# Fitting a nanobody to a loop and helices on a Fis family regulator

How can one binder grip both an extended loop and a helical surface that mixes greasy and charged side chains? This site on a Fis family transcriptional regulator from the Terrabacteria group poses that problem. Nonpolar groups benefit from burial, while charges and backbone groups need partners to replace the water they lose.

Target sequence: MTRRRYPVLTRDPITGGELIVTRLEGPESGVVIEGEFTLGWIARLTPDQLDFVGVLVRNRGNVQKVAVELGVAYNTARARLDDIVTSLGGAPDAEPPAPPPAPGPSRIDVLQRLRDGEIDFQTAMRLIEEGRR

Starting nanobody: QVQLQESGGGLVQPGGSLRLSCAASGDMSNLLAVGWYRQAPGHQRELVAVKAISGRIKYTESVKGRFTISRDNARKMVYLQMNSLKPEDTAVYYCNAIILIPGGYFGDAYHYWGQGTQVTVSS

The predicted pose of the binder on its target:
Amino acid sequence: MTRRRYPVLTRDPITGGELIVTRLEGPESGVVIEGEFTLGWIARLTPDQLDFVGVLVRNRGNVQKVAVELGVAYNTARARLDDIVTSLGGAPDAEPPAPPPAPGPSRIDVLQRLRDGEIDFQTAMRLIEEGRR
Amino acid sequence: QVQLQESGGGLVQPGGSLRLSCAASGDMSNLLAVGWYRQAPGHQRELVAVKAISGRIKYTESVKGRFTISRDNARKMVYLQMNSLKPEDTAVYYCNAIILIPGGYFGDAYHYWGQGTQVTVSS
Repeated sequence: MTRRRYPVLTRDPITGGELIVTRLEGPESGVVIEGEFTLGWIARLTPDQLDFVGVLVRNRGNVQKVAVELGVAYNTARARLDDIVTSLGGAPDAEPPAPPPAPGPSRIDVLQRLRDGEIDFQTAMRLIEEGRR
Repeated sequence: QVQLQESGGGLVQPGGSLRLSCAASGDMSNLLAVGWYRQAPGHQRELVAVKAISGRIKYTESVKGRFTISRDNARKMVYLQMNSLKPEDTAVYYCNAIILIPGGYFGDAYHYWGQGTQVTVSS
């Protein structure tokens, strides 16, 4: 009886530890491969981090598009990427690359708030000066 | 969605026995394991016994030889036979089912819990 196929678990759900693959099957060819196989770098990431990697690759490395797709702030998506890089044994960027849109998302937010009437002109100018850091 | 309901807890003298039962209902088609956990006041919930769908069983060291987990697949029941009970076994015991969740690019596991049943071993 053929069971449904599901995405693979990458961690032992009881212990949180490593899973070892002992059997693979090719359903078209009928090949069976038995042994002890690790999941390699996939096992070093959490399920959420692995999902992020998939989204990142689908967006061709464009972190801003990833942030839009996930519904998070750009800095949040960047921080998640940096954590993944560290987990894979890399160093986070010493100088983050400029985002594809113009710098200063806080400036854009301030100007939108001014346009929407949430703040006055003097408040907007003060916030823009503070966000220049 | 899985629902779990424990029964069989109570007050027992040291050296006594209890049998906990857990009735499971809902979609069990993606079941990975069933088990029992316990939580004493001021402590973290800890594993007591787990039985994987493969049939493999693991017990925490302090209960080996005294507790036995079993499962009746046809009746969707999980049991914990507790013998030679000690005061340190006093806790709320929770039934657990671990279900494969196929969302995202990789699978994950979700733990379902019962409401818990109190086991008290008088000192």

The structures and binding effects described here are plausible, but they are computed predictions, not measurements. Numbering runs sequentially along each chain and follows no antibody scheme. Each design changes the parent sequence, the best nanobody so far, which stays in place unless outranked.

## Around the target's loop

What does Val50Lys + Leu100Met do? Val50, in the nanobody's CDR2 loop, rests against target Ile14, while Leu100 in CDR3 meets target Tyr6 and Leu9.

Prediction: The design ranks worse, with no dependable binding pose. Placing a charge beside nonpolar Ile14 may be costly, though methionine could contribute.

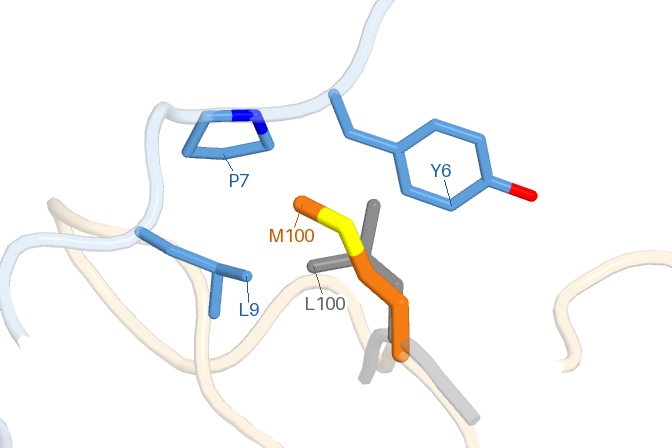
Leu100Met beside target Tyr6, Pro7 and Leu9, with the old side chain gray, the new one orange and target residues blue. Only one of the repeated predictions is pictured each time, with dashes for its possible hydrogen bonds; the description keeps to bonds found in a majority of the models.

How does Gly104Tyr + Tyr105Ile + Phe106Tyr fare? Gly104 grazes target Pro7 and Asp51. Tyr105 lies against target Asp51 and Gly54, hydrogen bonding to Arg58 and, through its backbone, Asp51. Phe106 nestles among target Val8, Thr10, Ile42 and Leu50.

Prediction: The effect is strongly negative, and the complex becomes uncertain. One possible cost is putting a hydroxyl into Phe106's largely nonpolar pocket.

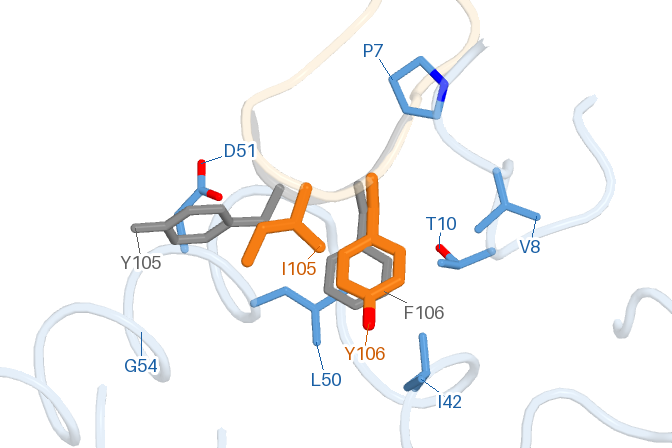
Phe106Tyr + Tyr105Ile with target Val8, Ile42, Leu50 and Asp51.

What about Gly107Tyr + His111Leu? In CDR3, Gly107 pairs backbone to backbone with target Val8, and His111 hydrogen bonds to the backbone of target Pro13.

Prediction: These changes are expected to hurt badly. No reliable pose emerges. Tyrosine may crowd the paired backbones, and leucine's side chain cannot hydrogen bond.

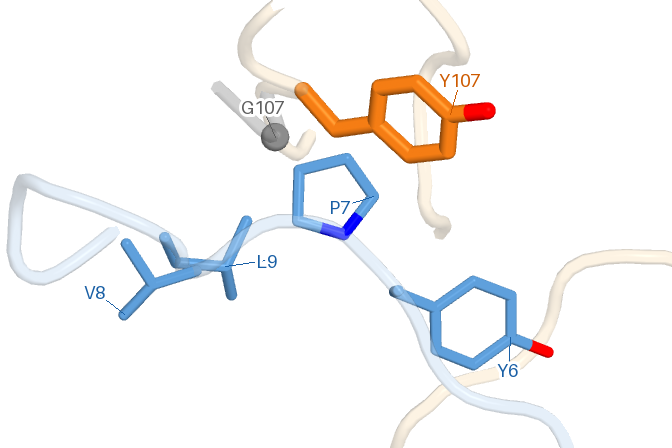
Gly107Tyr along target Tyr6, Pro7, Val8 and Leu9.

What happens with Leu32Arg alone? This CDR1 leucine only brushes target Leu9 and Pro13.

Prediction: It ranks far worse and cannot be placed confidently. A long, charged side chain probably suits this nonpolar edge poorly.

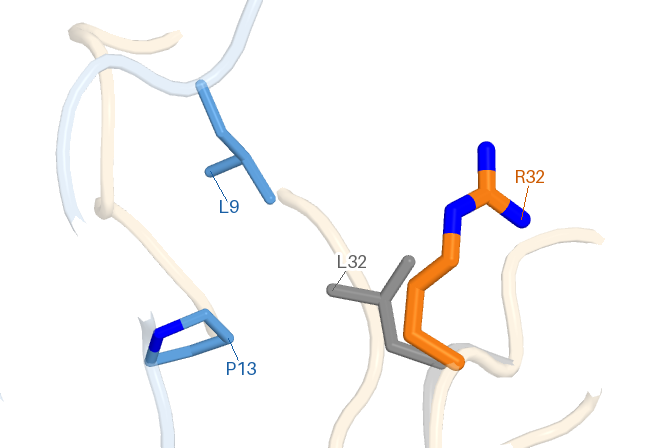
Leu32Arg, laid onto the parent's pose, near target Leu9 and Pro13.

How does Val50Thr + Phe106Val compare? Val50 covers target Ile14, and Phe106 occupies the pocket between target Val8 and Leu50.

Prediction: The effect is strongly negative, leaving the binding geometry unresolved. A more polar residue at 50 and a smaller one at 106 may both weaken hydrophobic packing.

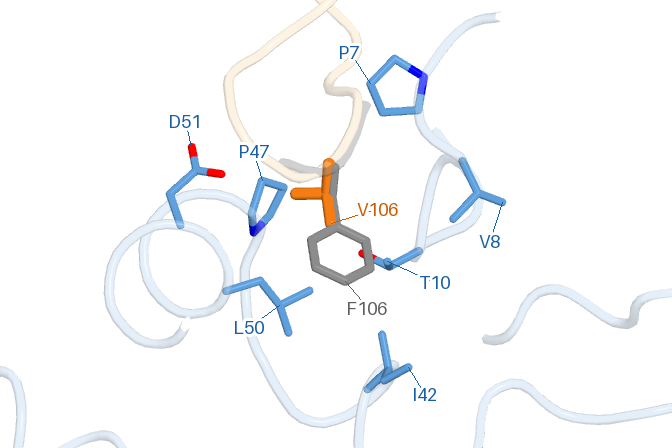
Phe106Val among target Val8, Thr10, Ile42 and Leu50.

## Where CDR3 spans loop and helix

What follows from Leu100Tyr + Tyr105Phe + Asp108Gly? Leu100 touches target Tyr6 and Leu9, Tyr105 bonds to target Arg58, and Asp108 leans on target Pro47.

Prediction: The ranking is essentially unchanged, so the parent stays. Tyr100 keeps leucine's contacts and adds a hydrogen bond to target Pro7's backbone, while nanobody Ile98 reaches target Ile14. Phe105 loses the Arg58 bond, and Gly108 only skims Pro47. Gains and losses may cancel.

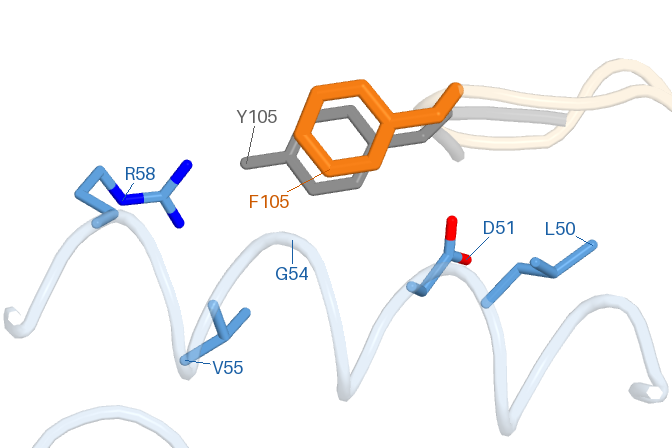
Tyr105Phe beside target Asp51, Gly54 and Arg58.

And Leu31Val + Leu100Tyr + Gly103Arg? Leu100 sits on target Tyr6 and Leu9, while Leu31 and Gly103 have no lasting target partners.

Prediction: This design ranks better and becomes the parent sequence. Arg103 forms a salt bridge with target Asp48, Tyr100 and Ile98 make the same gains as before, and Val31 has no steady contact. Charge pairing is a plausible explanation, although no change is isolated.

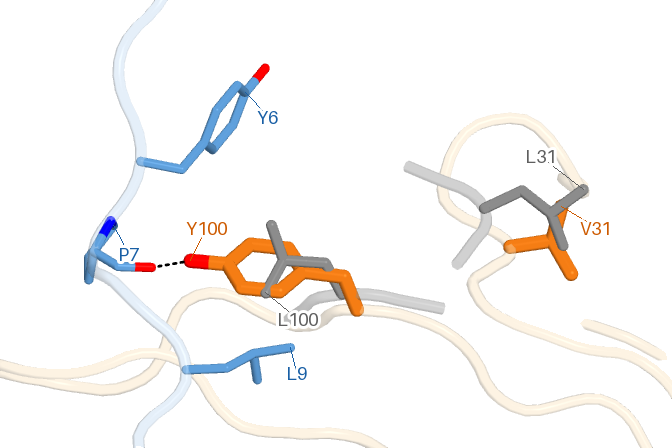
Leu100Tyr + Leu31Val with target Tyr6, Pro7 and Leu9.

What does Ile98Val + Tyr105Met + Ala109Met do? Ile98 covers target Pro13 and Ile14, Ala109 also meets Pro13, and Tyr105 engages target Asp51, Gly54 and Arg58.

Prediction: The combination is expected to hurt greatly, and no convincing complex forms. Losing the ring while resizing both side chains at Pro13 may spoil the fit.

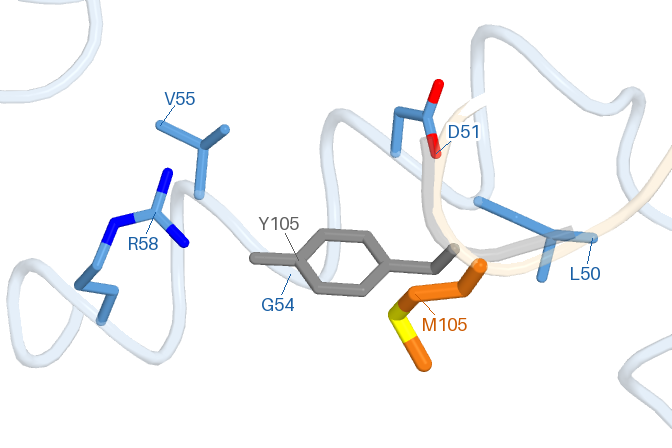
Tyr105Met near target Asp51, Gly54 and Arg58.

How about Ala33Val + Gly107Phe? Ala33 in CDR1 lightly touches target Ile14, and Gly107 pairs with target Val8.

Prediction: It ranks far worse, without a trustworthy pose. Bulk at 107 is again a suspect, though Val33 could also crowd its neighbors.

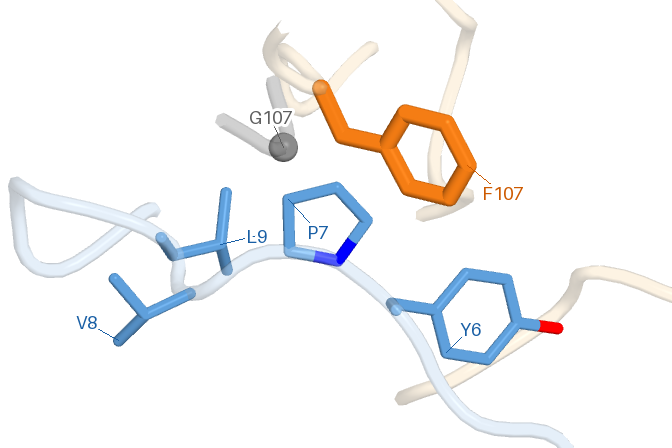
Gly107Phe along target Tyr6, Pro7, Val8 and Leu9.

Where does Tyr100Phe + Phe106Ile + Gly107Ala land? Tyr100 and Gly107 bond to the target backbone at Pro7 and Val8, and Phe106 fills its pocket.

Prediction: The effect is negative. Phe100 loses the Pro7 bond, Ile106 trades target Val8 and Ile42 for Pro47, and nanobody Tyr105 releases target Arg58. Ala107 keeps the backbone bond and adds packing against target Pro7 and Leu9, apparently too little to compensate.

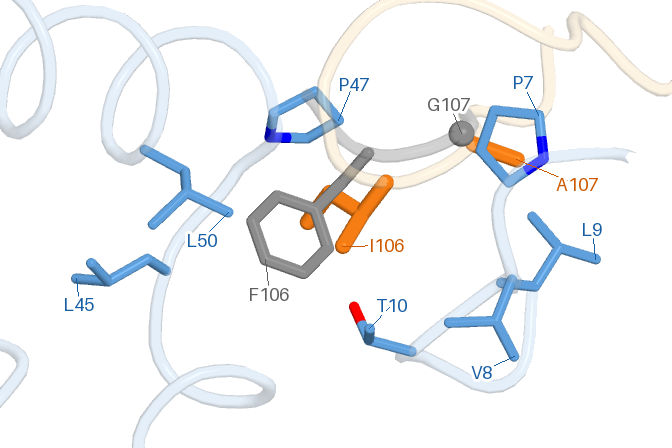
Phe106Ile + Gly107Ala with target Pro7, Val8, Leu9, Pro47 and Leu50.

What of Tyr100Met + Phe106Leu? The first ring lies on target Tyr6 and Leu9, and the second reaches target Ile42 and Leu50.

Prediction: This pair ranks far worse, and its placement is uncertain. Both replacements are hydrophobic, suggesting that shape or tyrosine's hydrogen bond matters beyond greasiness.

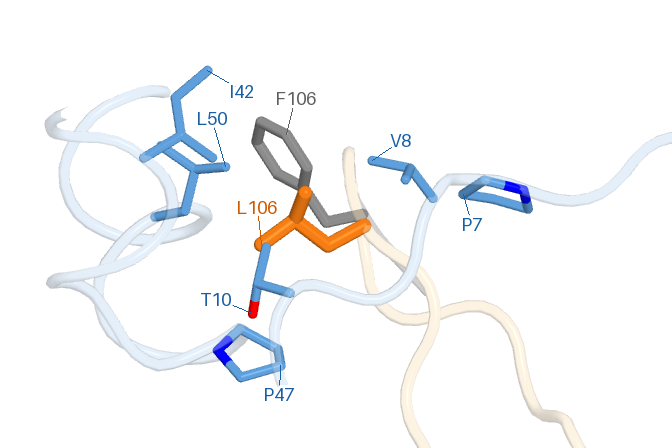
Phe106Leu among target Val8, Thr10, Ile42 and Leu50.

## Along the charged helix

How does Gly104Lys + Tyr105Phe fare? Gly104 skims target Pro7 and Asp51, while Tyr105 covers target Asp51 and Gly54 and bonds to Arg58.

Prediction: The effect is positive, and both changes carry forward. Lys104 bonds through its backbone to Asp51, both new residues meet Asp51 and target Val55, and nanobody Arg103 adds a salt bridge to Asp51. Closer engagement of the helix seems to outweigh the lost Arg58 bond.

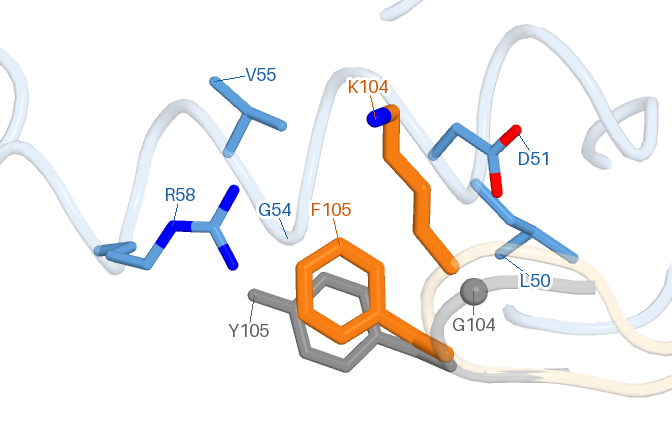
Gly104Lys + Tyr105Phe against target Asp51, Gly54, Val55 and Arg58.

What does Asp108Gly do by itself? Asp108 rests on target Pro47.

Prediction: It is expected to hurt. Gly108 merely brushes target Leu9, and nanobody Lys104 loses its helix contacts, despite added packing around target Pro13 and Ile14. Glycine may loosen CDR3, a cost that companion changes could have masked earlier.

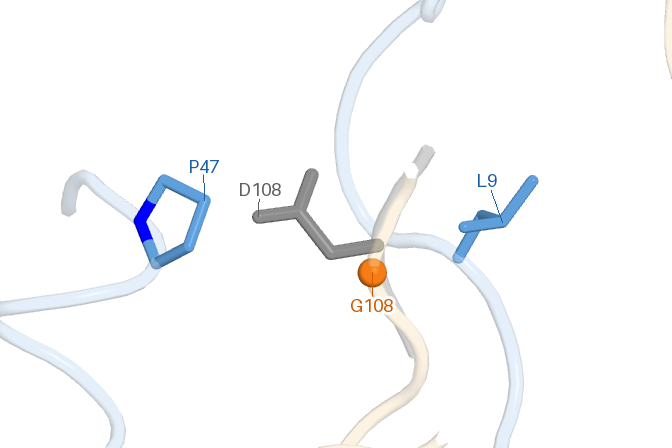
Asp108Gly near target Leu9 and Pro47.

What happens with Tyr100Ala + Arg103Phe + Ala109Leu? Tyr100 holds target Tyr6, Pro7 and Leu9, Arg103 pairs with target Asp48 and Asp51, and Ala109 grazes target Leu9 and Pro13.

Prediction: The design ranks far worse and yields no reliable arrangement. Removing both tyrosine's ring and arginine's charge probably weakens the hold on loop and helix alike.

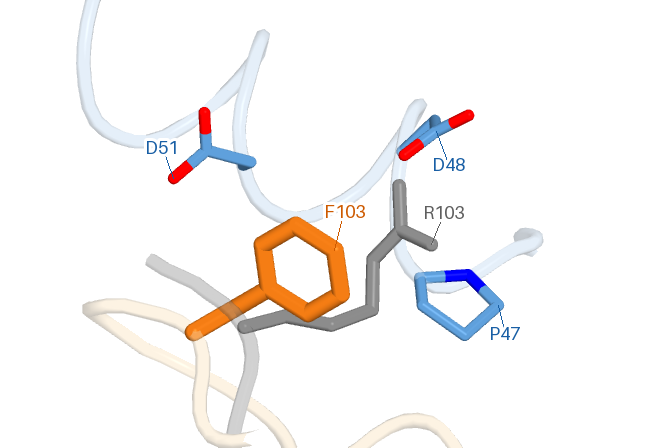
Arg103Phe beside target Pro47, Asp48 and Asp51.

## Beside target Pro13 and Ile14

What about Ala52Val? This CDR2 alanine has no persistent target contact.

Prediction: The change is expected to help and joins the parent sequence. Val52 only grazes target Ile14, but nanobody Leu32 now meets target Pro13, and Ile98 regains Ile14. Valine may act indirectly, settling its nonpolar neighbors.

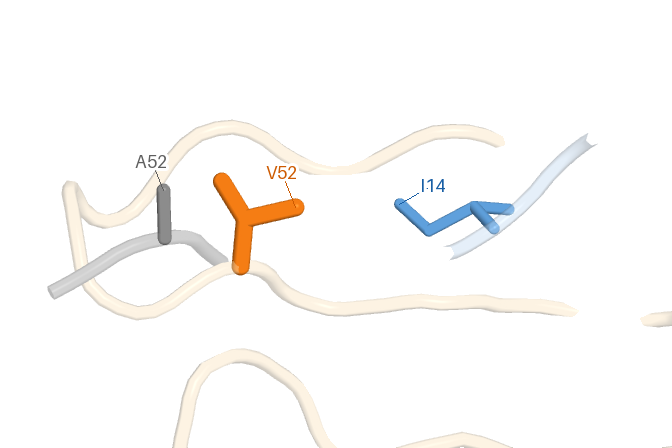
Ala52Val near target Ile14.

How does Gly107Ser + Ala109Pro compare? Gly107 pairs with target Val8, and Ala109 sits against target Pro13.

Prediction: The effect is strongly negative, with no clear binding pose. Serine adds a side chain and proline restricts the backbone, so either could distort CDR3.

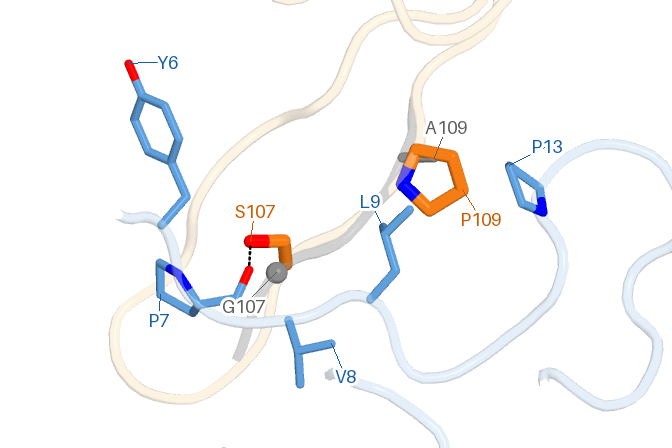
Gly107Ser + Ala109Pro with target Val8, Leu9 and Pro13.

## The whole interface

The best design carries Leu31Val + Ala52Val + Leu100Tyr + Gly103Arg + Gly104Lys + Tyr105Phe. It ranks far better than the start, and its interface is predicted with moderate confidence.

Its sequence: QVQLQESGGGLVQPGGSLRLSCAASGDMSNVLAVGWYRQAPGHQRELVAVKVISGRIKYTESVKGRFTISRDNARKMVYLQMNSLKPEDTAVYYCNAIIYIPRKFFGDAYHYWGQGTQVTVSS

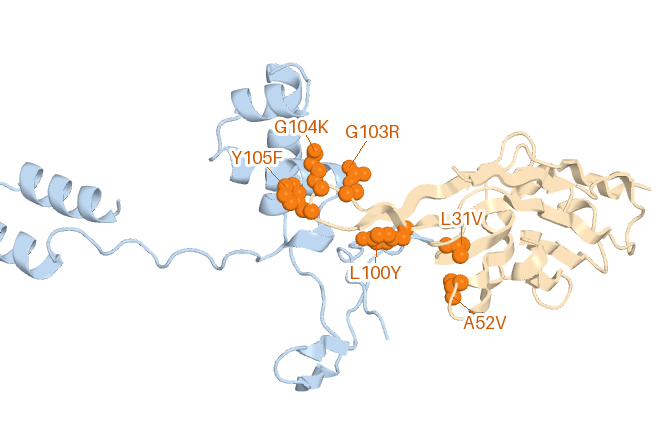
The whole complex, with the target pale blue, the nanobody pale orange and side chains that differ from the start as orange spheres.

Along the target's loop, the predictions favor a nanobody with Phe106 in the nonpolar pocket, Gly107 paired with target Val8, and Tyr100 and His111 bonding to the target backbone. Around target Pro13 and Ile14, they favor modest hydrophobic side chains at nanobody positions 32, 50, 52, 98 and 109. On the helix, they favor Arg103 facing target Asp48 and Asp51, with Lys104 and Phe105 alongside and Asp108 retained, although Lys104 sits near the like charge of target Arg58.

They argue against charge at the nonpolar patch and glycine at 108. Every design replacing Phe106 or Gly107 also ranks worse, though always with other changes present, so the case for keeping those residues rests on a repeated pattern.